User: The target is an archaeal DUF91 domain-containing protein, possibly just one domain of it, and the binder is a nanobody.

Target: MNREKELLYRFIATKRIRGKWMREVPINRLNGKDPWENCLGFRIDAVCIALDGTLWLIEVKRELTRELLGQILTDSYLVHSKHRKAVIVDEVDQQMEEIFRHFDIEVFEV

Starting nanobody: EVQLVESGGGVVQPGGSLRLSCVASRITITNTPMAWYRQTPGNQRDWLATIYGPTFTVYADSVKGRFTVSRDNAKNTVYLQMNSLRPEDTALYYCRDRTNDYWGQGTLVTVSS

This is the structural model for those sequences.
Amino acid sequence: MNREKELLYRFIATKRIRGKWMREVPINRLNGKDPWENCLGFRIDAVCIALDGTLWLIEVKRELTRELLGQILTDSYLVHSKHRKAVIVDEVDQQMEEIFRHFDIEVFEV
Amino acid sequence: EVQLVESGGGVVQPGGSLRLSCVASRITITNTPMAWYRQTPGNQRDWLATIYGPTFTVYADSVKGRFTVSRDNAKNTVYLQMNSLRPEDTALYYCRDRTNDYWGQGTLVTVSS
Repeated sequence: MNREKELLYRFIATKRIRGKWMREVPINRLNGKDPWENCLGFRIDAVCIALDGTLWLIEVKRELTRELLGQILTDSYLVHSKHRKAVIVDEVDQQMEEIFRHFDIEVFEV
Repeated sequence: EVQLVESGGGVVQPGGSLRLSCVASRITITNTPMAWYRQTPGNQRDWLATIYGPTFTVYADSVKGRFTVSRDNAKNTVYLQMNSLRPEDTALYYCRDRTNDYWGQGTLVTVSS
């Protein structure tokens, strides 16, 4: 099991977000589009439909980076349904955390 | 105006079955993300299931195995098949368009002996 998959399962076990979890979700699927439709072919590391029906878009990385920020914001732009954004990380830089939260991205350290 | 209209609710005995329909007008819901919720008095709406595209479905644990979501794109309709109904399934059932955040007015399901 790779490190990011391990981090995801550790976070799920905390029960901080309860619901139905899915990994490696194609963005087209969340928009109800044919997988063959012209698009960038992006997949989201994890998605959770919470008990209240909230759709969570989640990227998993060891640390907060500008690349991670670009990744989650790109996912969010492309998903048409209403949703929340989160990242799951191993380590948190406080300055980077403030930037992510400015964009309404929840930051979960595990 | 855009409308989602649920129907098929009613009174049924425990263990029974009902099929709910949600028909959309003035909006096309072909393969768009559509969800079912229910609400009991004094409580928040509980999410039950979502369908993405023609067949990709996700269910809350409380109804998985008993409820099935399907759709008929030609009729601009989504369905909720409810089997093995229990008294705790008594609620007002809503459909929801996840893209534009429209809600139906609900259809009442009562499960009682």

Where does the nanobody sit?

Advisor: It covers a hydrophobic patch formed by target Met22, Leu30 and Ile49, along with the basic Lys20, Arg29 and Lys82. Binder Trp47, Tyr52, Phe56 and Val58 gather around the patch, while Arg98 and Asp101 in CDR3 meet target Lys82. Numbering is sequential along each chain, not by an antibody scheme. All structures and outcomes here are computed predictions, with no experiment behind them.

User: What does Tyr59Ser in CDR2 do?

Advisor: It comes out ahead of the starting design in the prediction and becomes the current lead. Both residues only graze target Lys20, and binder Phe56 loses its contact with target Met22, so the contacts do not explain the gain.

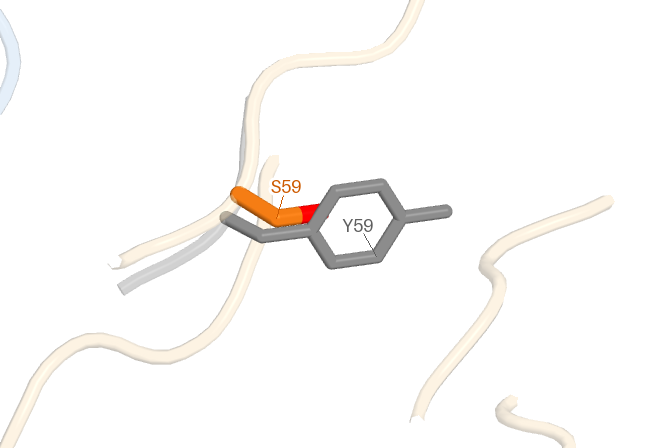
Tyr59Ser, with the old side chain gray and the new one orange; target residues, blue in close-ups, are too distant to appear here. Each close-up shows one of several predicted models, with close polar atoms joined by dashes; the discussion ignores those that don't recur across predictions.

User: And Tyr52Phe, also in CDR2?

Advisor: This mutant is superior by the score and is carried forward. Tyrosine lies against target Arg29 and Leu30, whereas phenylalanine lies against Leu30 and Ile49, so a ring without the hydroxyl probably suits this nonpolar spot. Elsewhere, binder Pro33 shifts from target Asn31 to Ser81, binder Arg98 gains hydrogen bonds to target Ser81 and the Gly53 backbone, and binder Trp47 loses a backbone hydrogen bond with target Leu51.

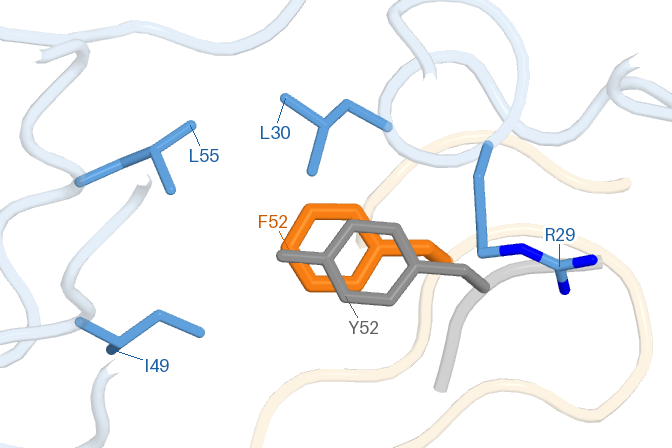
Tyr52Phe with target Arg29, Leu30, Ile49 and Leu55.

User: How about Asn31His + Asp101Tyr, in CDR1 and CDR3?

Advisor: The pair falls far behind the current lead in the prediction. Binder Asn31 brushes target Asn31 and Gly32, and histidine brushes only the former. Tyr101 rests against target Lys82, as the aspartate does. Losing a negative charge beside that lysine may hurt, but this mutant cannot separate the edits.

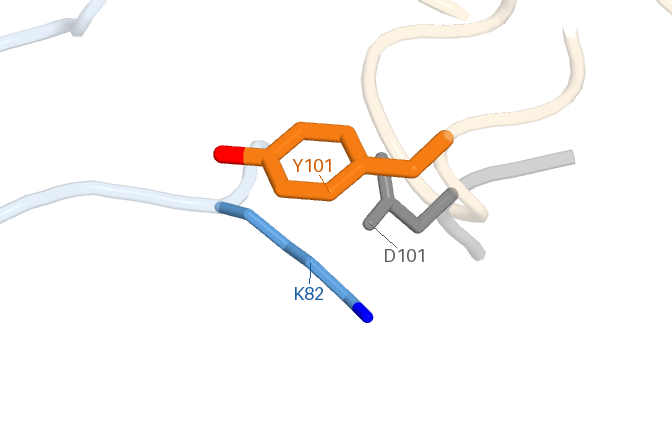
The Asp101Tyr edit of the pair, beside target Lys82.

User: What happens with Phe56Ile in CDR2?

Advisor: By the model, it is far less likely to bind. Phe56 leans on target Met22 and Arg29, while the isoleucine mutant cannot be placed reliably. A flat aromatic ring suits both methionine and arginine, and a shorter, branched side chain probably cannot replace it.

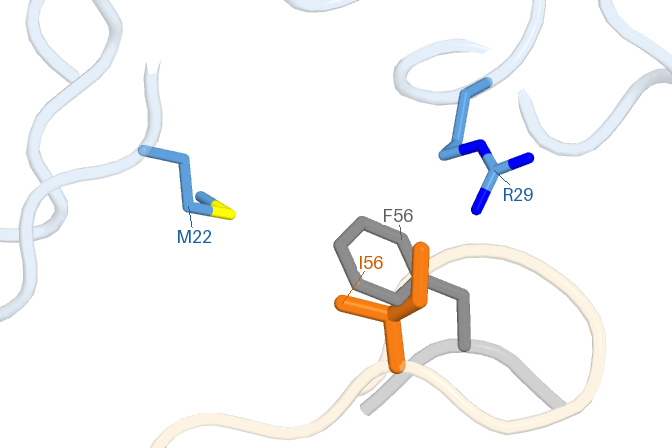
Phe56Ile with target Met22 and Arg29.

User: And Asp101Tyr by itself?

Advisor: It is far inferior by the score, so this edit needs no help from Asn31His to do harm. Either residue touches target Lys82, but binder Arg98 loses its hydrogen bond to target Ser81. Perhaps the aspartate helps balance the positive charges of that arginine and lysine.

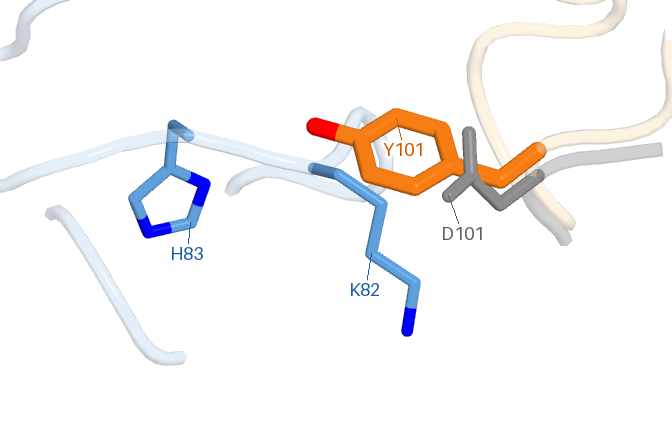
Asp101Tyr with target Lys82 and His83.

User: What does Phe52Arg do?

Advisor: The prediction puts it far behind. Phe52 sits against target Leu30 and Ile49, and with arginine no dependable arrangement of the complex emerges. The likely cause is a charge forced onto a hydrophobic surface.

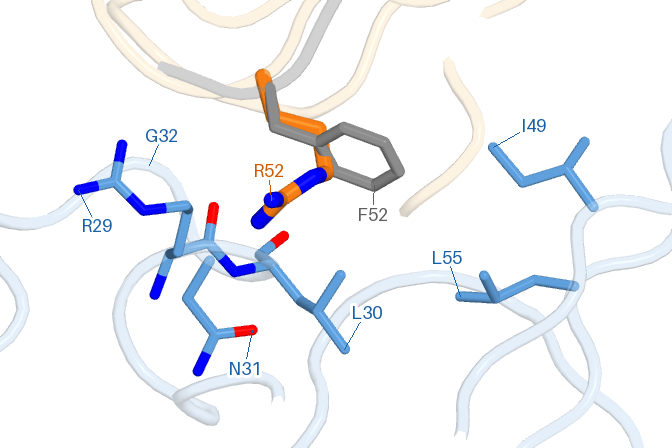
Phe52Arg laid onto the earlier design's pose, with target residues including Arg29, Leu30, Ile49 and Leu55.

User: What about Asn31Thr in CDR1?

Advisor: This mutant is inferior by the score. Threonine, like asparagine, only skims target Asn31 and Gly32, and binder Phe52 gains a contact with target Leu55. Nothing in these contacts accounts for the drop.

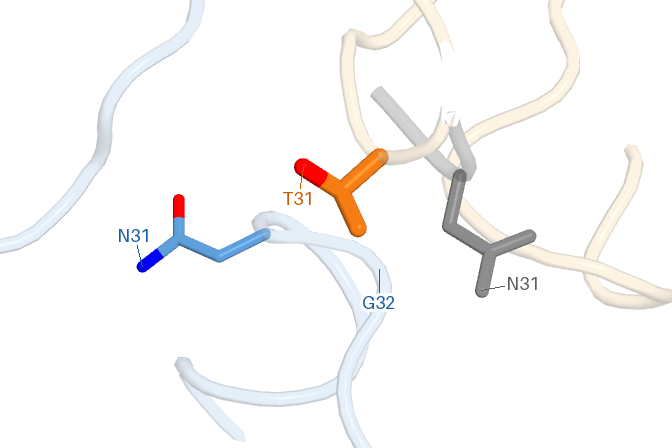
Binder Asn31Thr with target Asn31 and Gly32.

User: How does Arg98Met + Asp101Tyr in CDR3 fare?

Advisor: It comes out ahead in the prediction, and both edits join Tyr59Ser and Tyr52Phe in the current lead. Methionine gives up the arginine's hydrogen bonds to target Ser81 and the backbones of Gly53 and Lys82, except for the one linking its own backbone to that of Lys82. Tyr101 stays against Lys82, and binder framework residue Tyr37 gains a hydrogen bond to the target Asp52 backbone.

Since Asp101Tyr alone is far inferior, Arg98Met makes the difference when tyrosine is present, though its effect alone is unknown. Plausibly, removing both charges avoids leaving an unbalanced arginine near the target lysine.

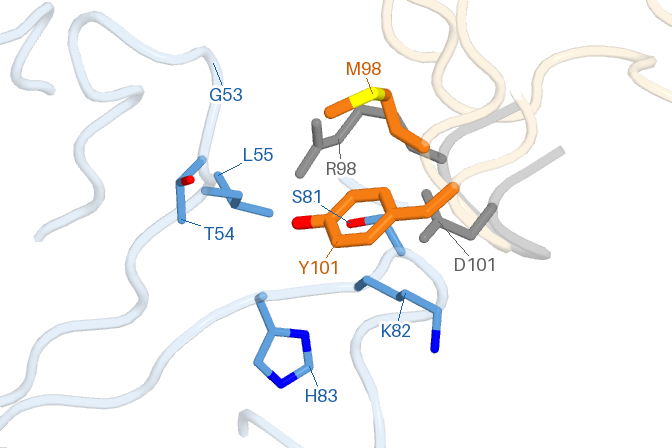
Arg98Met + Asp101Tyr with target residues including Gly53, Ser81, Lys82 and His83.

User: And Ser59Tyr + Met98Gln?

Advisor: It is about level by the score, so the current lead stays. Position 59 still only grazes target Lys20. Gln98 keeps the backbone pairing with target Lys82 and adds a backbone hydrogen bond to Ser81, while binder Phe52 gains a backbone bond with target Gly32 and a contact with Leu55. Methionine may not be essential, although the two edits could be offsetting each other.

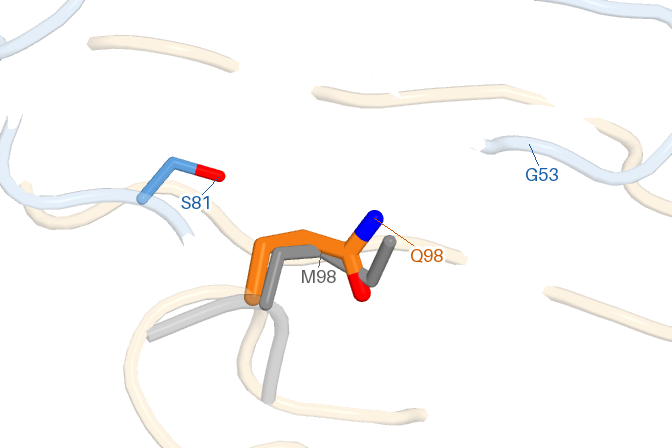
The Met98Gln edit of the pair, with target Gly53 and Ser81.

User: What does Val58Ala in CDR2 do?

Advisor: The model makes it less likely to bind. Valine reaches target Lys20, Met22 and Ile49, but alanine reaches only Met22. A lone methyl group probably leaves this part of the patch underfilled.

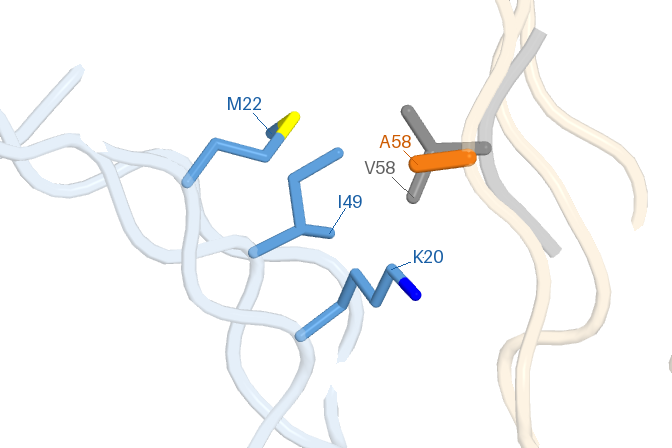
Val58Ala with target Lys20, Met22 and Ile49.

User: What about Tyr101Glu?

Advisor: It comes out behind in the prediction. Glutamate keeps the contact with target Lys82 and even adds a salt bridge to it. With Met98 in place, a ring along the lysine's hydrocarbon chain may be worth more than a charge pair that competes with water.

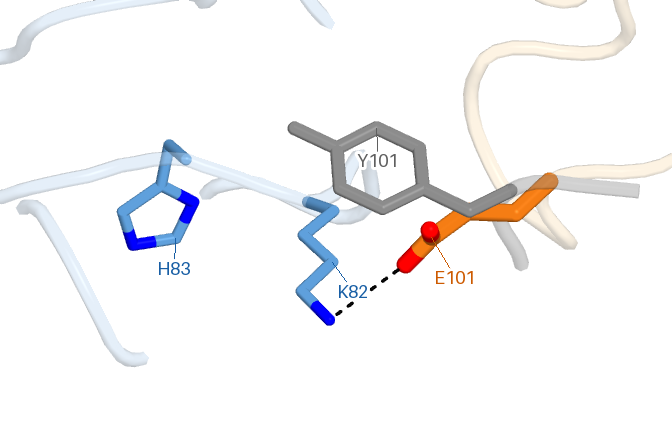
Tyr101Glu with target Lys82 and His83.

User: And Val58Asp?

Advisor: By the score, it is far inferior. Where valine nestles among target Lys20, Met22 and Ile49, the aspartate mutant has no trustworthy placement. Burying a carboxylate beside methionine and isoleucine presumably costs more than the lysine could repay.

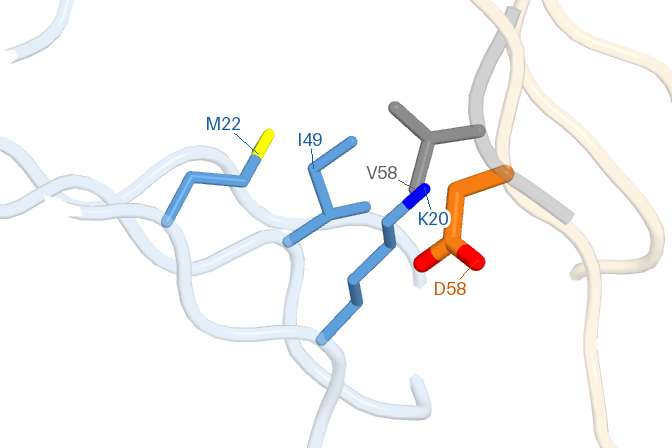
Val58Asp with target Lys20, Met22 and Ile49.

User: How does Phe56Arg fare?

Advisor: Binding is far less likely, by the model. Arginine loses the ring's contact with target Met22 and still touches Arg29, bringing two positive charges together. Binder Asn31 also settles against target Gly32. Repulsion probably adds to the cost of losing the ring, which isoleucine also fails to replace.

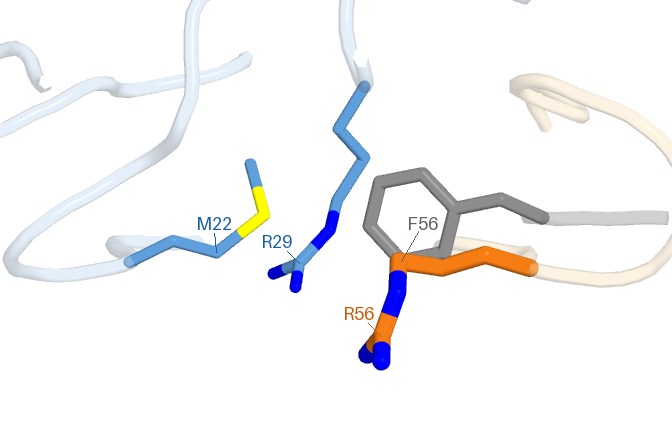
Phe56Arg with target Met22 and Arg29.

User: What happens with Pro54Val in CDR2?

Advisor: The prediction is essentially unchanged, and the edit is not kept. Proline just brushes target Gly32, and valine makes no consistent contact, suggesting that this position contributes little to the interface.

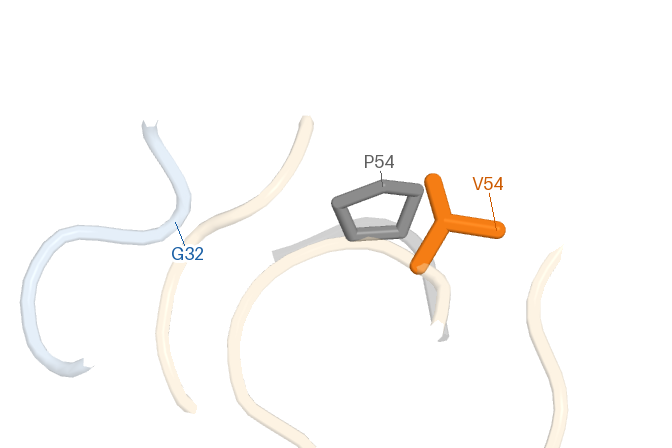
Pro54Val with target Gly32.

User: And Ser59Gly?

Advisor: It roughly ties with the current lead by the score, so serine stays. Glycine has the same glancing contact with target Lys20, so the serine hydroxyl seems dispensable.

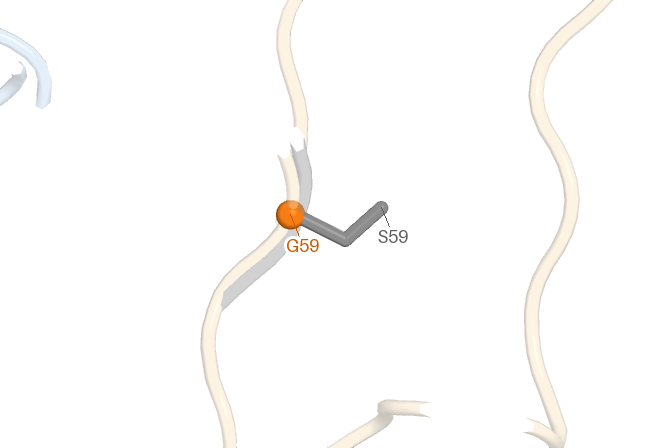
Ser59Gly, with no target residue near enough to be drawn.

User: What about Ser59Asp?

Advisor: By the model, it is about as likely to bind, and the current lead stands. Like serine, aspartate hardly reaches target Lys20, and it forms no salt bridge. The position is probably too peripheral for its charge to matter.

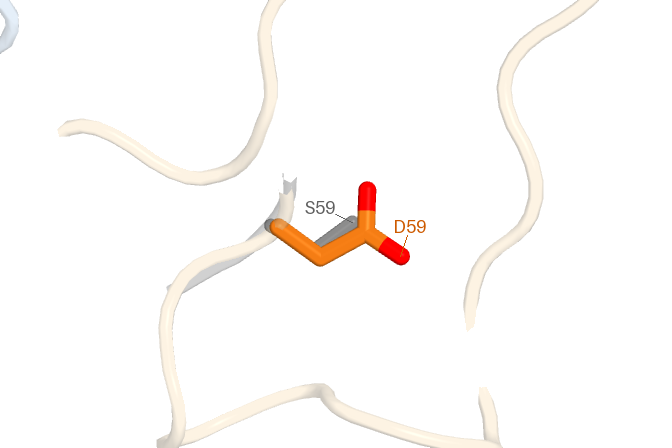
Ser59Asp, with no target residue within drawing range.

User: Which design is best overall?

Advisor: The nanobody carrying Tyr52Phe + Tyr59Ser + Arg98Met + Asp101Tyr. It comes out far ahead of the start in the prediction, and its interface is modelled with confidence.

Final nanobody: EVQLVESGGGVVQPGGSLRLSCVASRITITNTPMAWYRQTPGNQRDWLATIFGPTFTVSADSVKGRFTVSRDNAKNTVYLQMNSLRPEDTALYYCRDMTNYYWGQGTLVTVSS

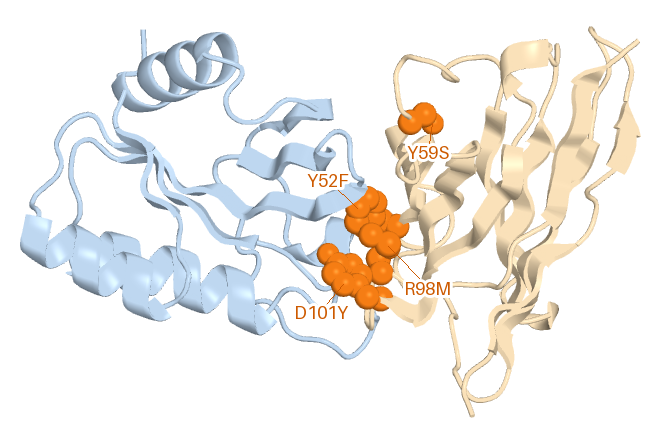
The whole final complex, with the target pale blue, the binder pale orange and the side chains that differ from the start as orange spheres.

User: So what does this target want from a binder?

Advisor: The predictions favor a nonpolar CDR2 face: Phe52 on target Leu30 and Ile49, an aromatic ring at 56 against target Met22 and Arg29, and valine's bulk at 58 among target Lys20, Met22 and Ile49. In CDR3 they favor an uncharged residue at 98, paired through its backbone with target Lys82, together with Tyr101 against that lysine.

Framework residues also take part, though no edit probes them. Trp47 covers target Lys20, Ile49, Asp52 and Gly53, Tyr37 bonds to the target Asp52 backbone, and Asp61 forms a salt bridge with target Lys20. Binder positions 54 and 59 allow some variety, while Asn31 is best left alone.

The predictions argue against charges at 52, 56 or 58, smaller side chains at 56 or 58, Tyr101 while Arg98 remains, and trading that tyrosine for glutamate just to gain a salt bridge.